How an antibody can grip the acidic face of acyl carrier protein

How does a binder hold a surface that is both acidic and greasy? The target here is acyl carrier protein from Pseudomonadota, a small helical protein that carries growing acyl chains during fatty acid synthesis. The site in question mixes acids (D12, D15, E42, E45, E46, E50) with hydrophobic residues (L35, L38, V41, L43, M47). A binder has to answer the negative charge without leaving the greasy patches poorly covered.

Target sequence: MDSVDFLARIADALDYDGKLVKGQNLEEIDVWDSLGILSIVELLEEMGVEVDINTINNLKTTDDLIAVAGNVIHE

The binder is an antibody Fv, a heavy and a light variable domain, with each chain numbered sequentially from its first residue.

Starting design: VH: EVQLQQSGAELVKPGASVKLSCKASGYTSTNLIIHWVKQRPGRGLEWIGRIFLDVGHTKYNEKFKSKATLTVDKPSSTAYMQLSSLTSEDSAVYYCARRVLGPSSGLDYWGQGTTLTVSS VL: QAVVTQESALTTSPGETVTLTCRSSTGAVTDGYYVNWVQEKPDHLFTGLIGGTSNRMPGVPARFSGSLIGNKAALTITGAQTEDEAIYFCALSYNPRWVFGGGTKLTVL

Modelled complex:
């Protein structure tokens, strides 16, 4: 999948009503909380990306999420 | 030892609702997810949805979104599934199964199943 | 909707190696899909075997292994035993939905 599709799936997992874009600050997103982070870890593991919660909790931007997804993202 | 204890068999009339339970014990970790699965003879296994036990967040198979409601009671470590507007198509064995996020993540422990019979 | 297909039945003998397969209607299971294998024994006794394609769950005997072979996920039992006679299901995650295969009945004679 490309990064646009990936961020759309991130938004869906967070139940976020807006559009997520590259370079966006995660702390400014209301649904970026403990519940949202669990849903993101679940999503990434179902994509074949092994992560731990503390790694996801410490991310700062949507670019950091794209980097964690690694080889799943094909631009 | 992790155990998932499900509630006993149910016999109900069409149009009623039923609430099935799944009590988790023998675990100490967070990030526990309870999945619900329907089994009918000759129809295989169908995934209904999942709920995080600690925070109550849900996801559903679209097929079951109007049929099933998943909830939790965190103090008792019990997950619930309410099935509404019951028909004979809802007669099945229902399982809860656990998943813990992590490298070996999968449906490792299963409850014993609850048989639901919808009969007039 | 995705369909997951397994062999309906396989027969093996004690000590033999047998491989069960799991195919997706949506394409190849070749890019590390999160594949789960579960065992059903009589009286609806379900036990998880493999998560994440190849990771054995705790307590699962070493004779069980998961892999990808060609376009399919595979469960291999190396040195099958009579107690391995069971029904084996695979499940694939299609985010957020999980889809189960129809199950393979393994007979050990």
């Amino acid at each position: 999948m490309d990064s646009v599709d990936f961020l759309a799936r991130i938004a869906d997992a967070l139940d976020y009503d807006g559009k997520l874009v590259k370079g966006q600050n995660l702390e400014e997103i209301d649904v970026w909380d403990s519940l949202g982070i669990l849903s993101i870890v679940e999503l990434l593991e179902e994509m074949g990306v092994e992560v731990d919660i503390n790694t996801i909790n410490n991310l700062k931007t949507t670019d950091d999420l794209i980097a964690v997804a690694g080889n799943v993202i094909h631009e | 030892e992790v155990q998932l204890q499900q509630s006993g068999a149910e016999l109900v009339k069409p149009g009623a609702s039923v609430k099935l339970s799944c009590k988790a014990s023998g675990y100490t970790s967070t990030n526990l997810i309870i999945h619900w699965v329907k089994q009918r003879p000759g129809r295989g296994l169908e995934w209904i949805g999942r709920i995080f036990l600690d925070v109550g967040h849900t996801k559903y198979n679209e097929k079951f979104k109007s049929k099933a409601t998943l909830t939790v009671d965190k103090p008792s470590s019990t997950a619930y599934m309410q099935l509404s507007s019951l028909t004979s198509e809802d007669s099945a064995v229902y399982y809860c199964a656990r998943r813990v996020l992590g490298p070996s993540s999968g449906l490792d422990y299963w409850g014993q199943g609850t048989t639901l019979t919808v009969s007039s | 909707q995705a369909v997951v297909t397994q062999e309906s039945a396989l027969t093996t003998s004690p000590g033999e190696t047998v491989t069960l397969t799991c195919r997706s209607s949506t394409g190849a299971v070749t890019d590390g899909y999160y594949v789960n294998w579960v065992q059903e024994k009589p009286d609806h006794l379900f036990t998880g075997l493999i998560g994440g394609t190849s990771n054995r769950m705790p307590g699962v005997p070493a004779r069980f292994s998961g892999s990808l072979i060609g376009n399919k996920a595979a469960l291999t039992i190396t040195g099958a035993q009579t107690e391995d006679e069971a029904i084996y299901f695979c499940a694939l995650s299609y985010n957020p939905r999980w889809v189960f295969g129809g199950g393979t009945k393994l007979t050990v004679l």

Everything below is computed, not measured: the structures are predicted, and each verdict rests on how a structure prediction model scores the interface, not on an assay.

In the starting model, the heavy chain brings positive charge. Its R50 pairs with target E42, K59 with D15, and R99 with E45 and E46, while heavy L101 packs on V41, E42 and E45. The light chain adds Y34 against E46, S93 hydrogen-bonded to E46, and N95 against L43. This design is the first reference, and each variant is compared with the best one found up to that point.

What happens if two small light-chain residues change together, G to S at position 32 in CDR-L1 and S to A at position 93 in CDR-L3? The variant is predicted to strengthen binding, and it becomes the reference. Light G32 has no steady contact with the target, whereas S32 packs on M47 and its side chain hydrogen-bonds to the M47 backbone. At position 93 the serine's hydrogen bond to E46 gives way to alanine packing on the same residue. The new serine contact may be what helps, but this pair alone cannot say which substitution matters.

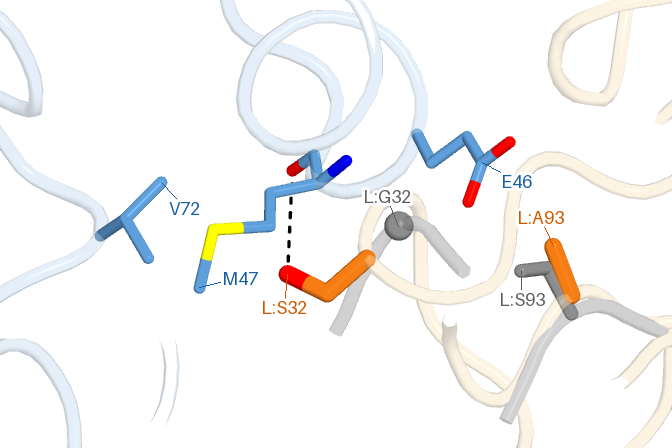
Light G32S and S93A near target residues E46, M47 and V72, with the old side chains gray, the new ones orange and the target blue. These views use one predicted model apiece and draw its polar contacts as dashes; the description keeps to bonds found in a majority of the models.

Now consider N to L at position 31 of the heavy chain, in CDR-H1. Does a greasy side chain suit this spot? This variant comes out ahead in the prediction and becomes the new reference. The contacts do little to explain it: both asparagine and leucine only graze target L38 and I53, and heavy L101 loses its packing on L38. One inference is that a hydrophobic side chain is better company for those two hydrophobic neighbors than a polar one.

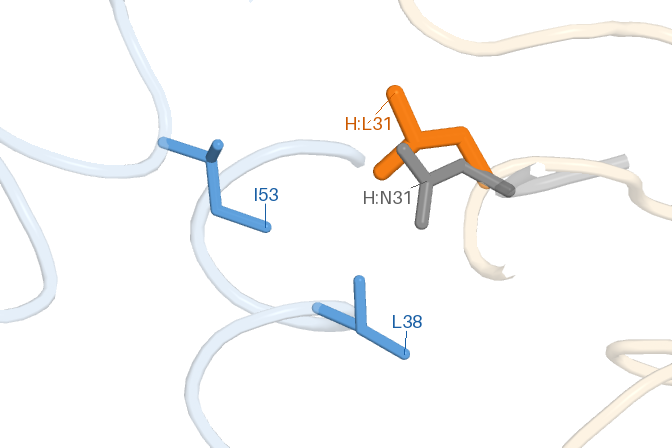
Heavy N31L beside target residues L38 and I53.

Can two contacts with the glutamates be remodeled at once, with R to Y at position 99 in heavy CDR-H3 and Y to G at position 34 in light CDR-L1? The variant falls far behind in the prediction, so the reference stays. In the reference, heavy R99 forms salt bridges with E45 and E46, and light Y34 packs on the same two residues. With both replaced, the model no longer places either residue with confidence. The pair removes a positive charge and an aromatic ring together, so the loss cannot be assigned to one of them.

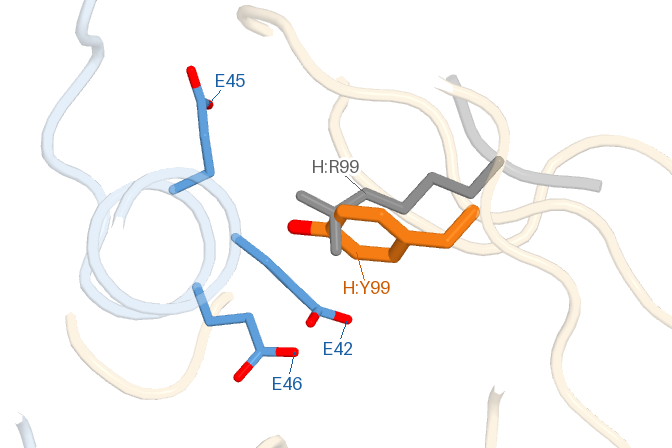
Heavy R99Y near target residues E42, E45 and E46.

What if light Y34 alone changes, from Y to N? The variant is much less likely to bind, by the model, and is set aside. Tyrosine packs on E45 and E46; asparagine keeps only the packing on E46, though it adds a hydrogen bond between its own backbone and that of E46. Light N95 also gains packing on E46, but heavy H57 loses its hydrogen bond to D15 and light S32 loses its bond to the M47 backbone. A likely reading is that the small polar side chain does not replace the broad aromatic one.

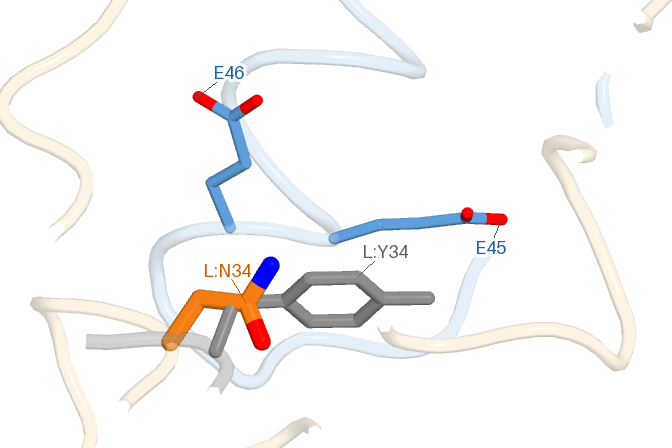
Light Y34N beside target residues E45 and E46.

Next, L to N at position 101 of the heavy chain is paired with N to R at position 95 of the light chain, both in third CDR loops. Does more polarity and charge help here? The variant scores far below the reference, which is kept. Heavy L101 had packed on V41, E42 and E45, while light N95 had packed on L43 and hydrogen-bonded to E46. Neither replacement settles into a confident position. Losing a hydrophobic side chain from a partly hydrophobic patch could contribute, but the two substitutions are not separated.

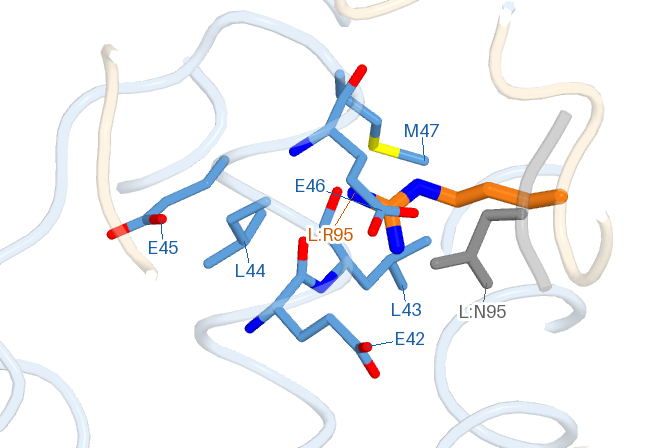
Light N95R, laid onto the earlier design's pose, near target residues E42, L43, L44, E45, E46 and M47.

If light position 34 faces two glutamates, would a positive charge do well there, with Y to R? In silico the variant underperforms by a wide margin, and the reference stands. The packing of Y34 on E45 and E46 is not replaced by any contact the model is sure of. The inference is that charge attraction alone does not make up for the lost aromatic ring.

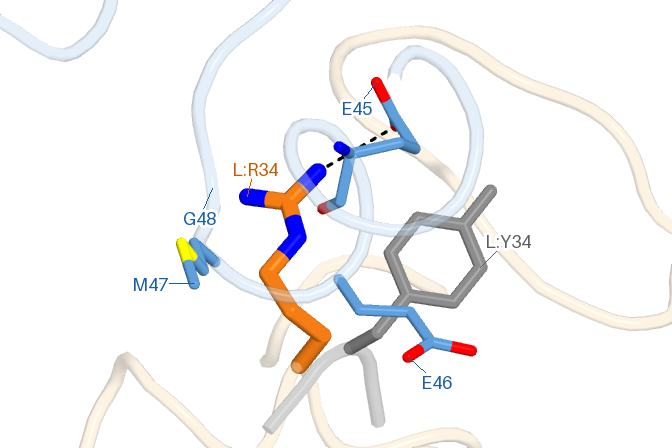
Light Y34R near target residues E45, E46, M47 and G48.

How about H to Y at position 57 in heavy CDR-H2, one ring for another? Binding is predicted to weaken sharply, so this substitution is not carried forward. H57 packs on L35 and hydrogen-bonds to D15 in the reference, and the model gives no dependable placement for the tyrosine. Tyrosine is larger than histidine, so a lack of room is possible, though the contacts do not prove it.

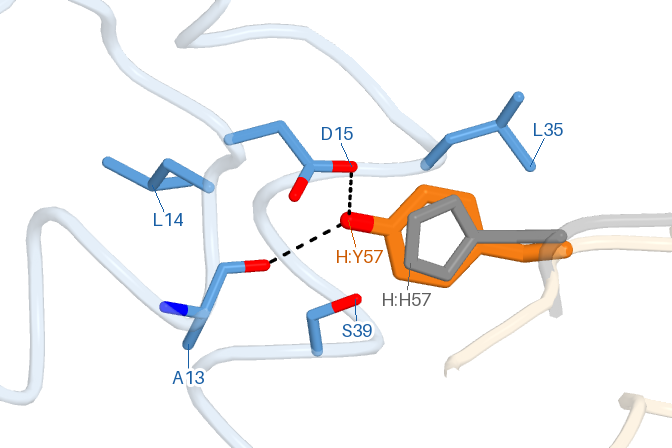
Heavy H57Y near target residues A13, L14, D15, L35 and S39.

What of two light-chain aromatics at the edge of the contact, with Y to R at position 33 in CDR-L1 and W to F at position 98 in CDR-L3? The variant lands far behind the reference, which remains in place. Both original residues make only slight contact with E46, and both replacements are modelled without confidence. Such light contacts do not account for so large a drop, and the pair does not show which substitution causes it.

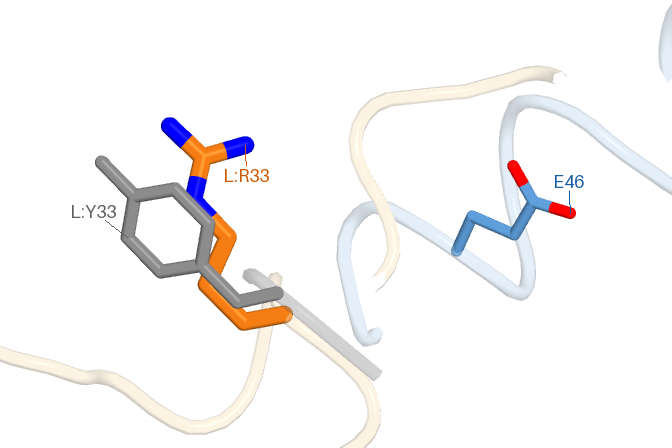
Light Y33R, laid onto the earlier design's pose, beside target residue E46.

Suppose light position 32 goes back from S to G, with A93 left in place. Does the serine matter? By the model, this variant is much less likely to bind, and the serine stays. S32 packs on M47 and hydrogen-bonds through its side chain to the M47 backbone; glycine merely skims E46, M47 and G48, and light Y34 loses its packing on E45. Glycine has no side chain with which to make that bond, which probably explains part of the loss. This single substitution supports a real role for S32 in the earlier pair.

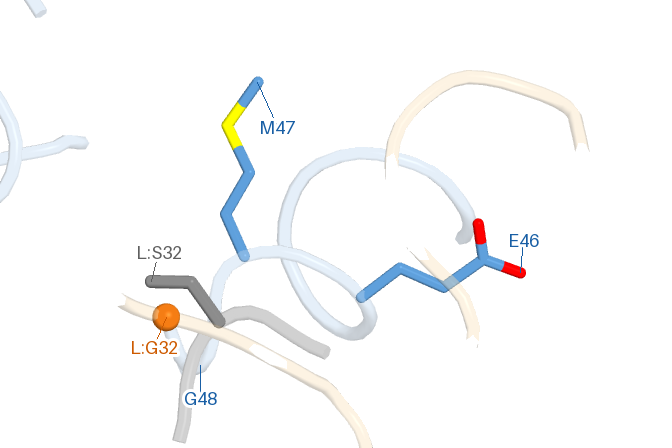
Light S32G near target residues E46, M47 and G48.

Can an aromatic ring stand in for the charge at heavy position 99, with R to F? The variant is predicted to bind far more weakly, and the reference is unchanged. R99 forms salt bridges with E45 and E46, while the phenylalanine has no reliable position in the model. Phenylalanine carries no charge to offer the two acids, a plausible reason for the drop.

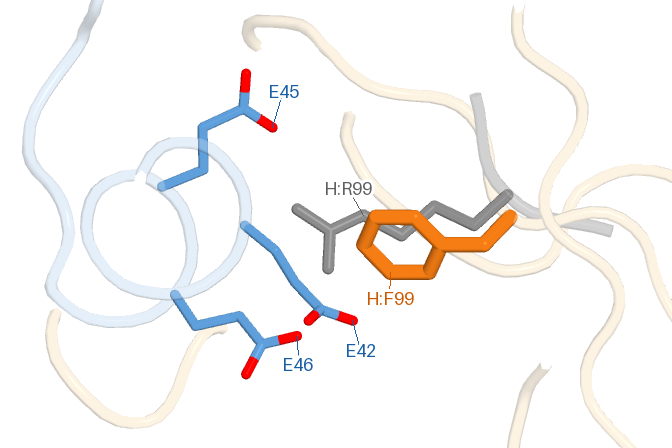
Heavy R99F, laid onto the earlier design's pose, near target residues E42, E45 and E46.

Would extra positive charge in the same loop help, with G to R at position 102 and S to K at position 105 of the heavy chain? This variant scores far lower than the reference and goes no further. G102 hydrogen-bonds to E45 through its backbone, and S105 only brushes E45. Neither new residue is placed confidently. A bulky side chain where glycine had none may disturb the backbone contact, but the two substitutions arrive together and share the result.

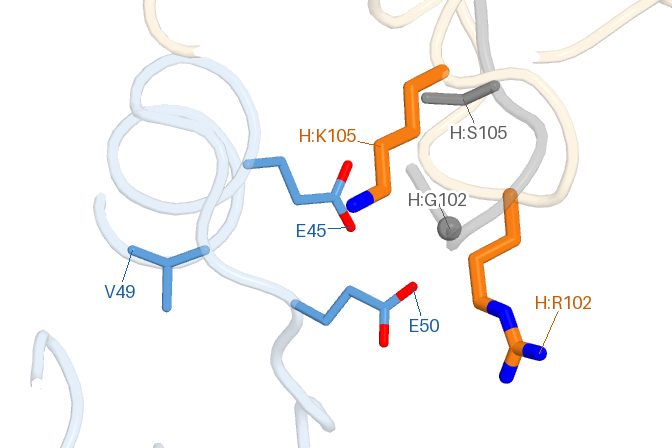
Heavy G102R and S105K, laid onto the earlier design's pose, near target residues E45, V49 and E50.

Is lysine, slimmer than arginine, a better fit at light position 34, with Y to K? The prediction puts it far behind, and Y34 is retained. The tyrosine's packing on E45 and E46 again has no trustworthy substitute. As with arginine, a positive charge apparently cannot replace the aromatic side chain.

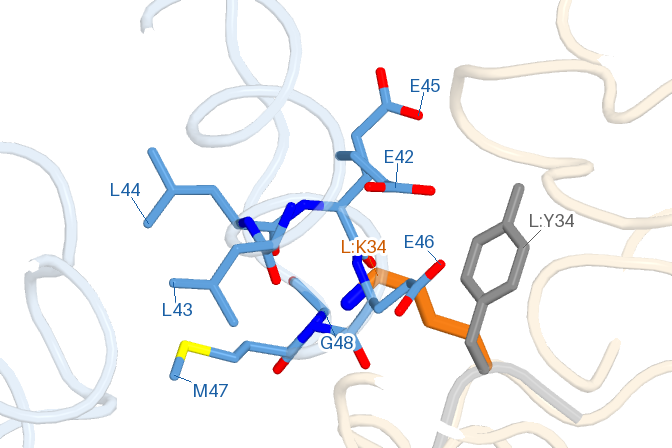
Light Y34K, laid onto the earlier design's pose, near target residues E42, L43, L44, E45, E46, M47 and G48.

And next door, at light position 33, what does Y to K do on its own? Binding is predicted to weaken greatly, leaving the reference as it was. Y33 has only a marginal contact with E46, and the lysine's position is uncertain. The contacts do not explain the size of the effect; they show only that a nearby acid is not enough to make lysine welcome.

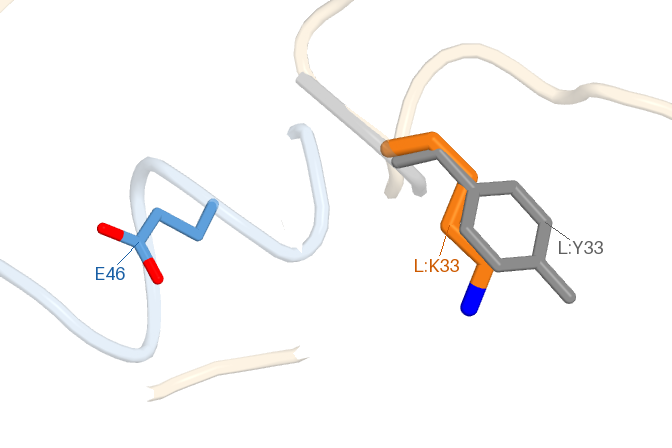
Light Y33K, laid onto the earlier design's pose, beside target residue E46.

What if two side chains are cut back to alanine, R to A at heavy position 50 in CDR-H2 and P to A at light position 96 in CDR-L3? The variant underperforms badly in silico and is dropped. R50 holds a salt bridge with E42, while P96 just touches D12. The model is unsure of both alanines. Losing the charge opposite E42 is a reasonable suspect, but the pair leaves the share of each substitution open.

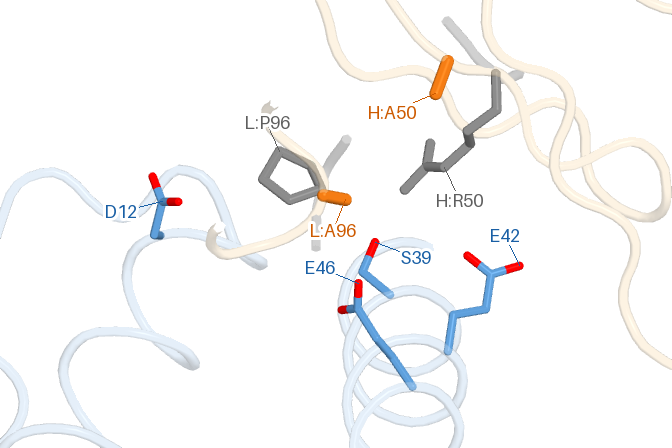
Heavy R50A and light P96A near target residues D12, S39, E42 and E46.

At that same light position 96, what does a larger hydrophobic residue do, with P to L? This variant outperforms the reference in silico and takes its place. Where proline scarcely meets D12, leucine packs on A13, E42 and L43, and its backbone hydrogen-bonds to E46. Heavy R50 gains a hydrogen bond to S39, heavy K59 packs on A13, and light Y94 packs on R9. There are costs: heavy H57 loses its bond to D15, heavy R99 its salt bridge with E46, and light S32 its bond to the M47 backbone. The added hydrophobic packing probably outweighs them.

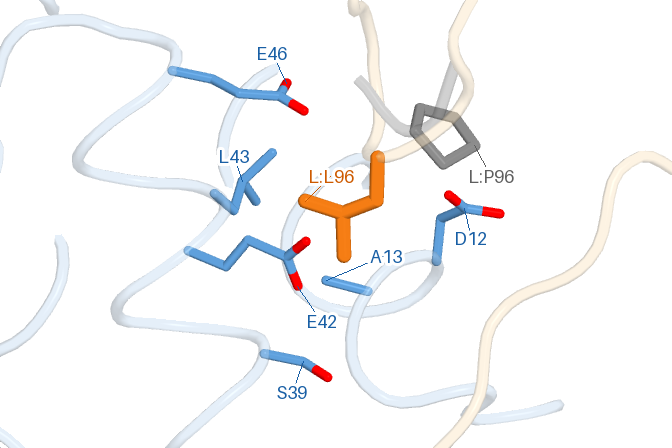
Light P96L near target residues D12, A13, S39, E42, L43 and E46.

Finally, does removing a negative charge near the acids matter, with D to H at light position 31 in CDR-L1? The variant scores about level with the reference, so it is not carried forward. Aspartate and histidine alike make only faint contact with E46 and M47, which fits the lack of change.

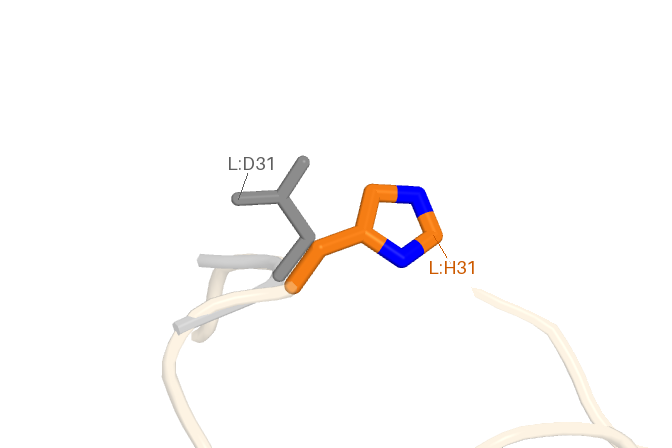
Light D31H, with no target residue close enough to be drawn.

The best design overall is therefore the one with light P96L, which also carries light G32S and S93A and heavy N31L. It is predicted to bind far better than the starting design.

Final design: VH: EVQLQQSGAELVKPGASVKLSCKASGYTSTLLIIHWVKQRPGRGLEWIGRIFLDVGHTKYNEKFKSKATLTVDKPSSTAYMQLSSLTSEDSAVYYCARRVLGPSSGLDYWGQGTTLTVSS VL: QAVVTQESALTTSPGETVTLTCRSSTGAVTDSYYVNWVQEKPDHLFTGLIGGTSNRMPGVPARFSGSLIGNKAALTITGAQTEDEAIYFCALAYNLRWVFGGGTKLTVL

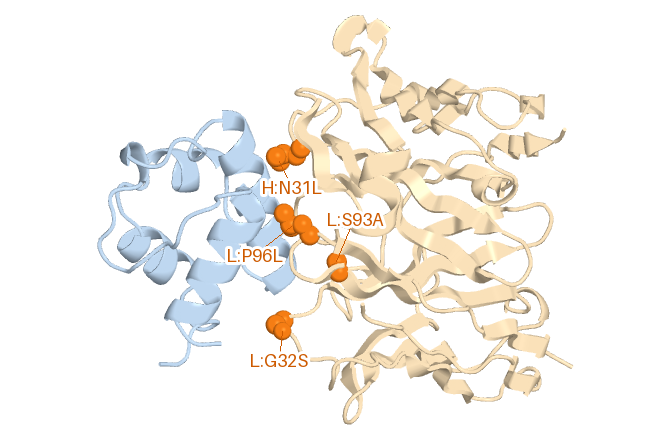
The whole final complex, with the target pale blue, the binder pale orange and the side chains that differ from the start shown as orange spheres.

So what does this target want from a binder? The predictions favor positive charge at a few set places on the heavy chain. In the final model R50 pairs with E42, K59 with D15 and R99 with E45. Replacing R99 with phenylalanine alone costs a great deal, and tyrosine also fails, though alongside another substitution. R50 was tested only in a pair, and K59 was never varied.

They also favor an aromatic residue at light position 34, where asparagine, arginine and lysine each do far worse alone. Light Y33 is best left as tyrosine, since lysine alone is strongly disfavored. Heavy H57 is preferred over tyrosine.

Hydrophobic side chains suit particular spots: leucine at light 96, against A13 and L43, and leucine at heavy 31, near L38 and I53. Heavy L101 packs well in the model, but its only test came with a change at light N95, so the need for either is less certain. A small serine at light 32 is favored over glycine, although its bond to M47 was lost once leucine arrived at 96, and it was not retested afterward. Light 31 accepts aspartate or histidine equally.

The main thing to avoid is adding positive charge simply because the target is acidic. Arginine or lysine at light 33 and 34, arginine at light 95, and the charged pair at heavy 102 and 105 all sit in variants predicted to do far worse, though some of those came with other substitutions. The predictions favor charge where it already finds an acid, and aromatic or hydrophobic packing around it.